The surface this nanobody covered on its target, a Transfer Agent protein from Hyphomicrobiales, was a largely helical patch with a loop at its edge, mixing hydrophobic and polar side chains. Nothing here was measured: structures and outcomes alike were computed predictions.

Target: MANKYRGEIDAKFDGRTYTLCLTLGALAELESAFEVDNLLDLTERFRQGSFRADDMIRILGAGLRGGGHCLSNDDVAEIRADGGITGIATCVSELLNATFASDEVIIPPQNAPESAPINQ

Starting nanobody: EVQLVESGGGLVQAGGSLGLSCSASGLNFILSPMGWYRQAPGKQREFVARILSPSNIEYADTVKGRFTISRDNAKNTVYLQMNSLKPEDTAVYYCSSKFFLSAPYWGQGTLVTVSS

Co-folded model of the target and the binder:
């Protein structure tokens, strides 16, 4: 079972449940594939862009391998998910959010004279 | 540039219903958690609801069972359906998104007033 606090998610592909995780090795793989030098640039790349199918394959593949599954990106390209392409995109979204999103935080009220919220 | 624009606020009687919407642009919407916060006069901004996907939704205890958050990824829009409204729900409601490692994005807010 996936542990959300470890950045894991469960996904169902071809009738089987897989645990996905973007480990440090998986993130290094993605930095190389997306030609960026660090995690901040990687997440900014995701903020601005629309994903092509190949981008989703790379993210899913890195997540599946980080979750301990021996699937190549060619194997991932053949995956069928419930909900089809929308299901795959949802899975990518959940994996990235489990990896990068922080829960959080008390935001100063609009009425407070404080500066902008602390960068996270 | 990220923009979040709320609409649907207004005056409603206690026990009534009101639907809010928030149109988003300038971000990768399907990857972005979308949420609602509210701020009553003289109080701190508080969490109301957040959605990433149909299976990843969270509500504040004070609204659970009465409010429903949803999103339409084709229209880049998030919704908040508010039922069984109470005077204590009176607040400015803000649309929000927290994209990964960045600071949260906020809309300008829409006022909801619930009269007795």
């Amino acid at each position: 079972m996936a542990n959300k606090y470890r950045g894991e998610i469960d996904a169902k592909f071809d009738g089987r449940t897989y645990t996905l995780c973007l480990t440090l090795g998986a993130l290094a793989e993605l930095e190389s594939a997306f030609e960026v030098d660090n995690l901040l640039d990687l997440t900014e790349r995701f903020r601005q862009g629309s994903f092509r199918a190949d981008d989703m394959i790379r993210i899913l593949g890195a997540g599946l391998r980080g979750g301990g599954h021996c699937l190549s990106n060619d194997d991932v390209a053949e995956i069928r998910a419930d909900g089809g392409i929308t299901g795959i995109a949802t899975c990518v979204s959940e994996l990235l959010n489990a990896t990068f999103a922080s829960d959080e935080v008390i935001i100063p009220p609009q009425n407070a004279p404080e500066s902008a919220p602390i960068n996270q | 540039e990220v923009q979040l624009v709320e609409s649907g606020g207004g005056l409603v009687q206690a026990g009534g219903s009101l639907g809010l919407s928030c149109s988003a642009s300038g971000l990768n919407f399907i990857l972005s958690p979308m949420g609602w916060y509210r701020q009553a006069p003289g109080k701190q901004r508080e969490f109301v609801a957040r959605i990433l996907s149909p299976s990843n939704i969270e509500y504040a205890d004070t609204v659970k069972g009465r409010f429903t958050i949803s999103r339409d990824n084709a229209k880049n829009t998030v919704y908040l359906q508010m039922n069984s409204l109470k005077p204590e729900d009176t607040a400015v409601y803000y649309c929000s998104s927290k994209f990964f490692l960045s600071a949260p994005y906020w809309g300008q807010g829409t006022l909801v007033t619930v009269s007795s």

Numbering runs sequentially along each chain, not by an antibody scheme. At the start, CDR1 lay against target residues including Arg47, Phe51 and Leu96, CDR2 met target Glu94 and Asn97, and CDR3 rested around target Thr43 and Phe46. Each round was compared with the baseline, the best design up to that point.

## Round 1: F99L/F100G/A103P

Three CDR3 residues changed together. Phe99 had packed against target Phe46 and Arg47, and binder Phe100 against target Thr43, Phe46, Leu96, Asn97 and Phe100; Ala103 had no lasting contact. All told, the variant was predicted to bind more weakly. It had no reliable placement. Losing two rings may have cost hydrophobic contact, but no single mutation could be blamed.

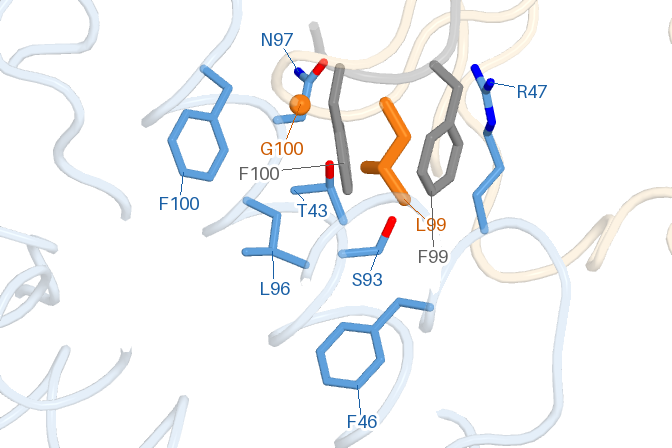
F100G and F99L near target Thr43, Phe46, Arg47 and Leu96, with old side chains gray, new ones orange and target residues blue. The close-ups each come from a single predicted structure, whose polar contacts are dashed; the text goes by what most predictions agree on, which may be fewer bonds.

## Round 2: L52Q

Leu52 in CDR2 had rested on target Glu94 and Asn97. Once L52Q was in the sequence, predicted affinity was lower. The pose was uncertain, but despite its polar neighbours, leucine probably supplied packing that glutamine could not.

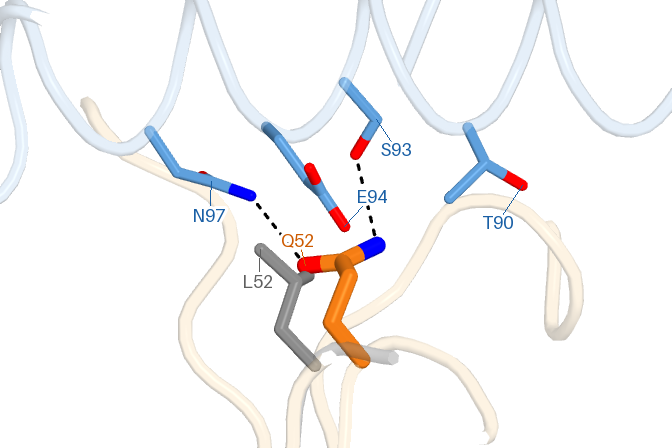
L52Q beside target Ser93, Glu94 and Asn97.

## Round 3: N28D

Asn28 in CDR1 had hydrogen-bonded to the target backbone at Phe46, Arg47 and Gly49. In the N28D variant, modelled recognition was far poorer, and no dependable pose emerged. Aspartate lacks asparagine's amide donor, and its charge would plausibly be unwelcome near backbone carbonyls.

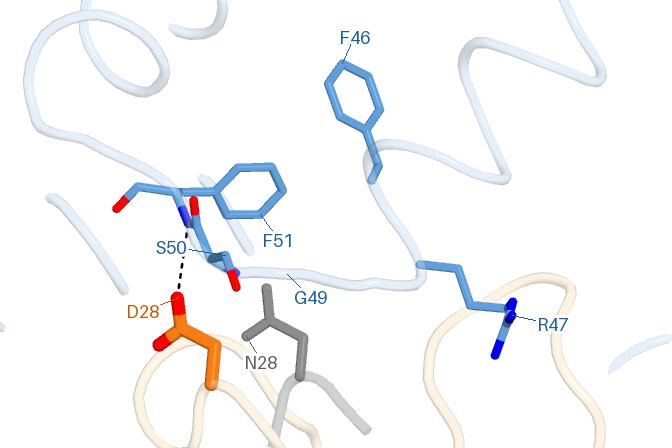
N28D beside target Phe46, Arg47 and Gly49.

## Round 4: F99W

Tryptophan replaced binder Phe99, which lay against target Phe46 and Arg47. In the computed complex, the variant bound less favorably than the baseline. Its contacts were unresolved; the larger ring may have fitted poorly.

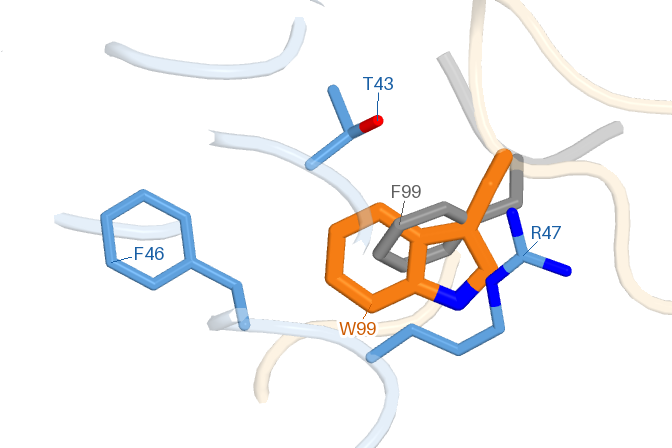
F99W with target Thr43, Phe46 and Arg47.

## Round 5: L101V

Leu101 in CDR3 had leaned on target Leu40 and Thr43. All told, the L101V variant was expected to bind more weakly. It found no clear position, and the shorter valine perhaps failed to reach those partners.

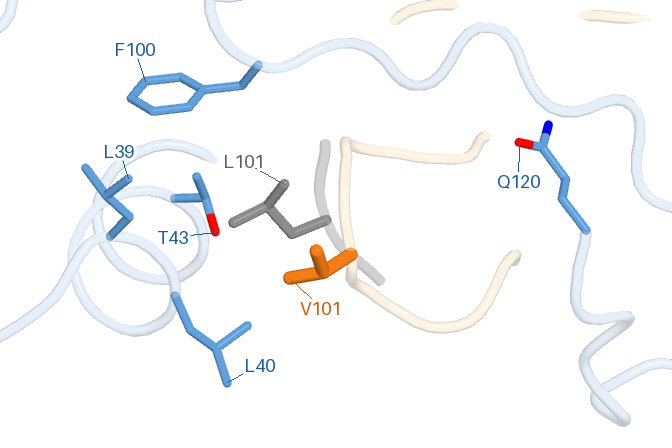
L101V near target Leu39, Leu40 and Thr43.

## Round 6: L101E

The same leucine, against target Leu40 and Thr43, became glutamate. With L101E in place, computed affinity was much lower. The geometry was uncertain, but burying a charge beside a target leucine would probably be costly.

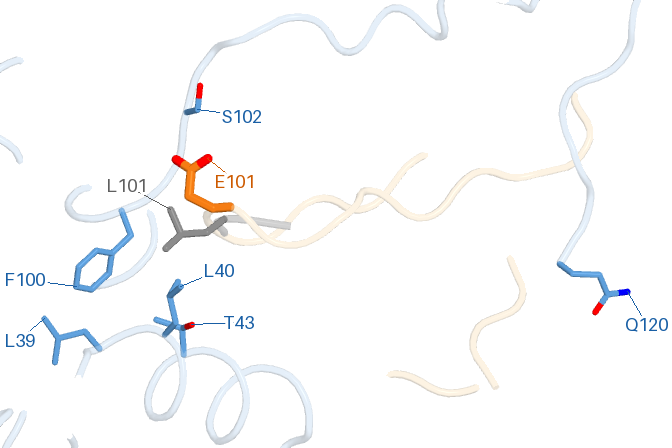
L101E near target Leu39, Leu40, Thr43 and Phe100.

## Round 7: F100L

Binder Phe100 had spanned target Thr43, Phe46, Leu96, Asn97 and Phe100. In the F100L variant, predicted recognition was better, and it replaced the starting design as the baseline.

Leucine kept all those partners except Phe46. The nanobody shifted, bringing its Ile30 onto target Ala89 and its Leu101 onto target Phe100. A smaller side chain that was still hydrophobic may have let the loops settle more snugly.

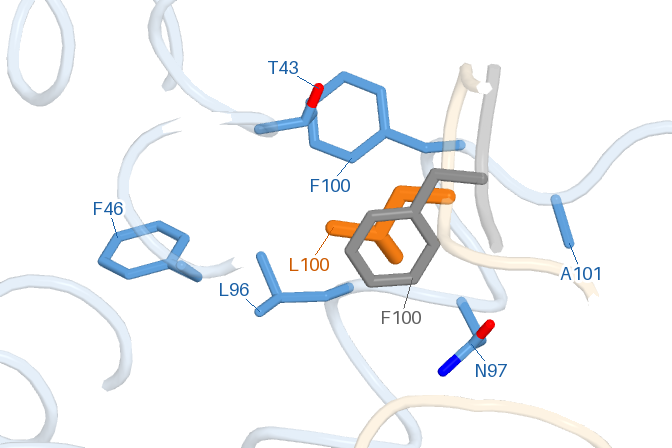
F100L among target Thr43, Phe46, Leu96, Asn97 and Phe100.

## Round 8: L101S

Serine replaced binder Leu101, which now touched target Leu39, Leu40, Thr43 and Phe100. In the modelled complex, the variant bound far less favorably than the baseline and could not be placed reliably. With the surrounding loops unchanged, a small polar residue probably left that hydrophobic cluster poorly covered.

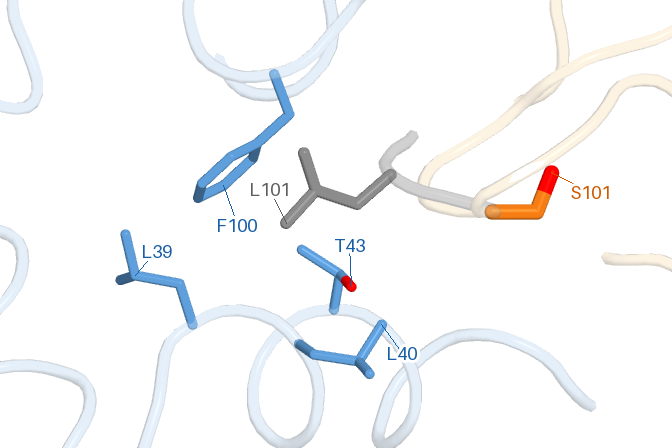
L101S laid onto the earlier design's pose, with target Leu39, Leu40, Thr43 and Phe100.

## Round 9: L52I

Binder Leu52, on target Glu94 and Asn97, became its isomer isoleucine. All told, predicted binding was weaker. Ile52 kept the Glu94 contact but lost Asn97, suggesting that branching nearer the backbone kept it from spanning both.

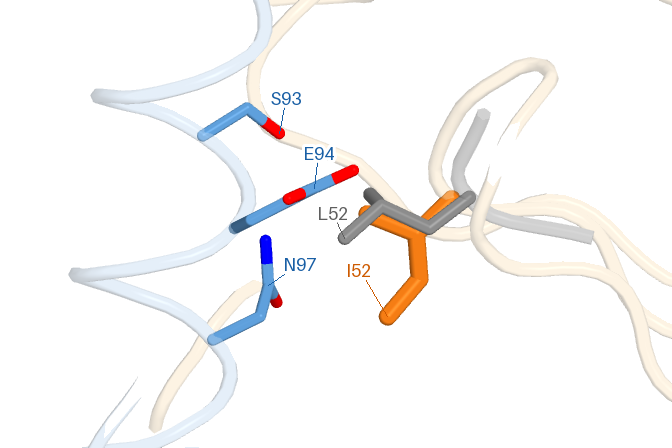
L52I with target Ser93, Glu94 and Asn97.

## Round 10: F99L

Binder Phe99 still sat against target Phe46 and Arg47. Once F99L was introduced, expected affinity was far lower. No trustworthy pose resulted; leucine presumably could not replace a flat ring beside an aromatic residue and an arginine.

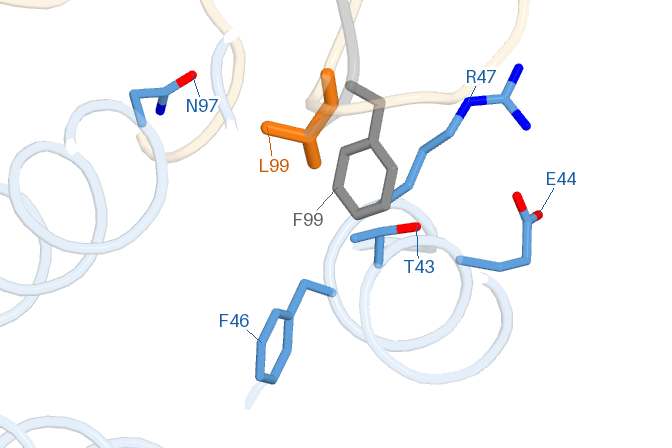
F99L near target Thr43, Phe46 and Arg47.

## Round 11: F99Y

This mutation added a hydroxyl to the binder ring touching target Phe46 and Arg47. In the F99Y variant, computed recognition was much poorer. The arrangement was undetermined, but the hydroxyl may have been crowded or buried without a partner.

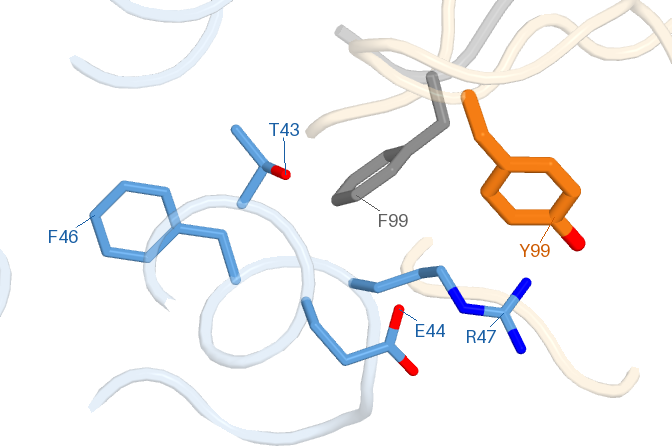
F99Y beside target Thr43, Glu44, Phe46 and Arg47.

## Round 12: F99D

Aspartate took the place of the same ring on target Phe46 and Arg47. In the predicted complex, the variant bound far less favorably than the baseline, with no settled pose. Any attraction to Arg47 apparently failed to repay the lost packing.

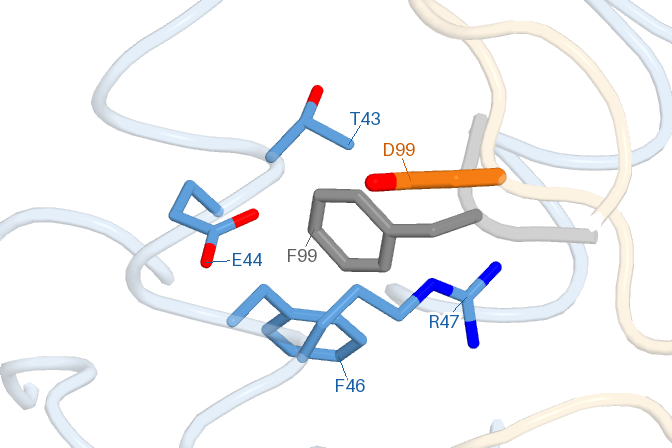
F99D with target Thr43, Glu44, Phe46 and Arg47.

## Round 13: P33V/L101S/A103P

Binder Pro33 had rested on target Asn97, and Leu101 on target Leu39, Leu40, Thr43 and Phe100, while Ala103 had no consistent partner. All told, the triple variant was predicted to bind much more strongly and became the baseline.

Val33 only grazed target Asn97, Ser101 brushed target Phe100, Ala101 and Ser102, and Pro103 made no lasting contact. The gains came elsewhere as the pose moved: binder Ile30, Leu31 and Ser53 packed against target Phe51, Phe46 and Glu94, respectively. Since L101S alone had fared badly, removing one proline and adding another may have reshaped the loops so that the leucine was dispensable. Their separate contributions remained unknown.

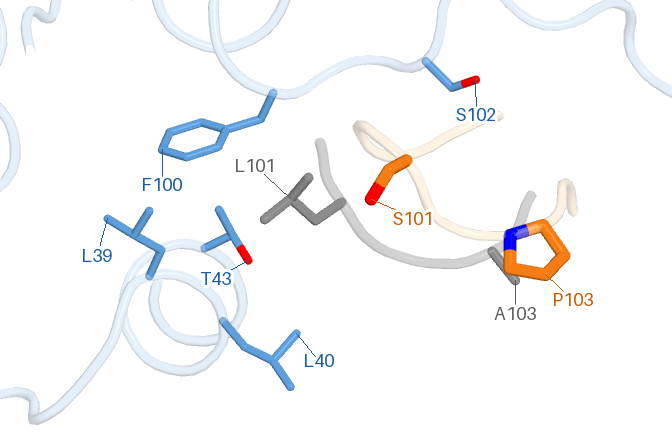
L101S and A103P near target Leu39, Leu40, Thr43, Phe100 and Ser102.

## Round 14: I30R/L31Y/S101A

Binder Ile30 had contacted target Phe51 and Ala89, and Leu31 target Phe46, Phe51, Ser93 and Leu96; their backbones hydrogen-bonded to target Ser93 and Asn97, respectively. Binder Ser101 only skimmed the surface. With all three mutations in place, predicted affinity was far lower. The pose was unresolved. Bulkier, more polar CDR1 residues probably suited this hydrophobic patch poorly, though the mutations' effects could not be separated.

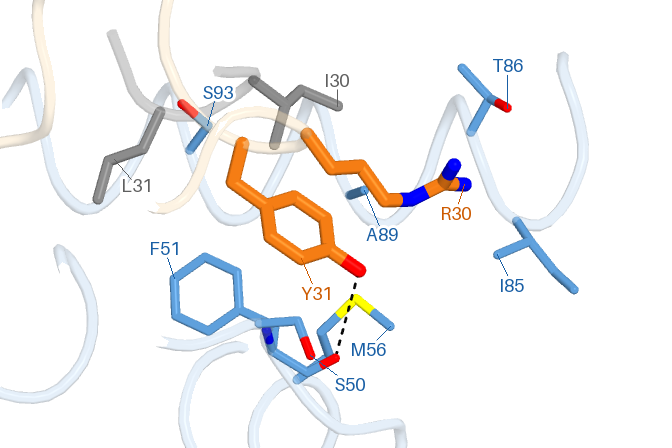
L31Y and I30R near target Phe51, Ala89 and Ser93.

## Round 15: I30H

Histidine replaced binder Ile30, which lay on target Phe51 and Ala89. In this variant, modelled recognition was far poorer. No reliable contacts could be read, but a polar ring was probably a poor match for two nonpolar partners.

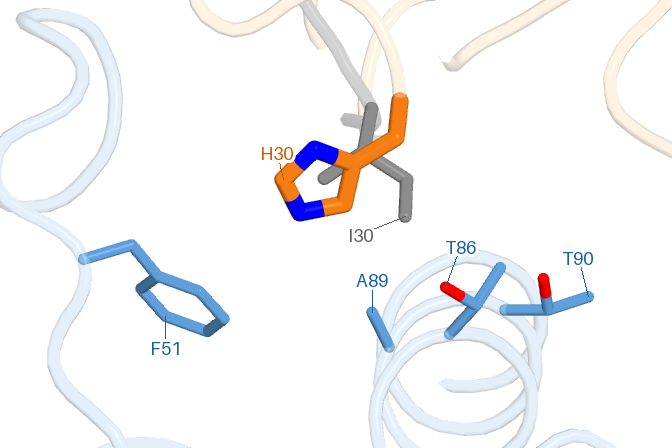
I30H beside target Phe51, Thr86, Ala89 and Thr90.

## Round 16: S32N

Ser32 in CDR1 had made no persistent contact with the target. In the computed complex, the S32N variant bound more favorably than the baseline and was kept.

Asn32 had no steady partner either. The pose shifted, with framework Arg45 gaining contact with target Ile107 and binder Pro104 losing target Ile106. These contacts did not explain why asparagine helped.

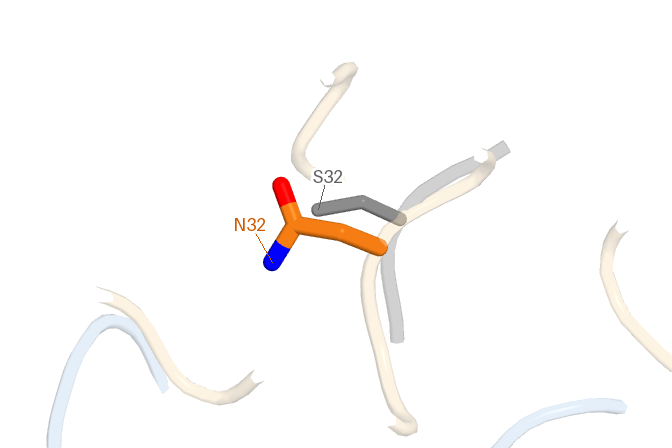
S32N, with no target residue close enough to be drawn.

## The resulting design

The best design overall carried S32N/P33V/F100L/L101S/A103P. It was predicted to bind far better than the start, with a confidently modelled interface.

Final nanobody: EVQLVESGGGLVQAGGSLGLSCSASGLNFILNVMGWYRQAPGKQREFVARILSPSNIEYADTVKGRFTISRDNAKNTVYLQMNSLKPEDTAVYYCSSKFLSSPPYWGQGTLVTVSS

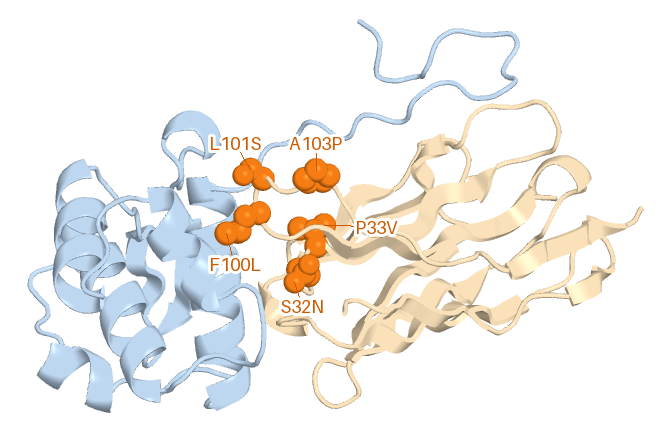
The whole final complex, with the target pale blue, the binder pale orange and side chains that differ from the start as orange spheres.

## What this target wanted

The predictions favored a closely fitted hydrophobic core on the binder: aliphatic Ile30 and Leu31 around target Phe51, Phe99 against target Phe46 and Arg47, and leucine over phenylalanine at 100. At 52, leucine did better than glutamine or isoleucine.

Polar contacts ringed that core, from binder Asn28 to the target backbone, Ser53 and Ser55 to target Glu94, Lys98 to target Ser102, and binder Ser102 to target Arg47. Framework Tyr37 and Arg45 added packing against target Val105 and Ile107.

The predictions argued against aspartate at binder position 28, bulky polar residues at 30, and every replacement tried at 99. Position 101 preferred leucine when changed alone; serine was favored there only in company with P33V/A103P.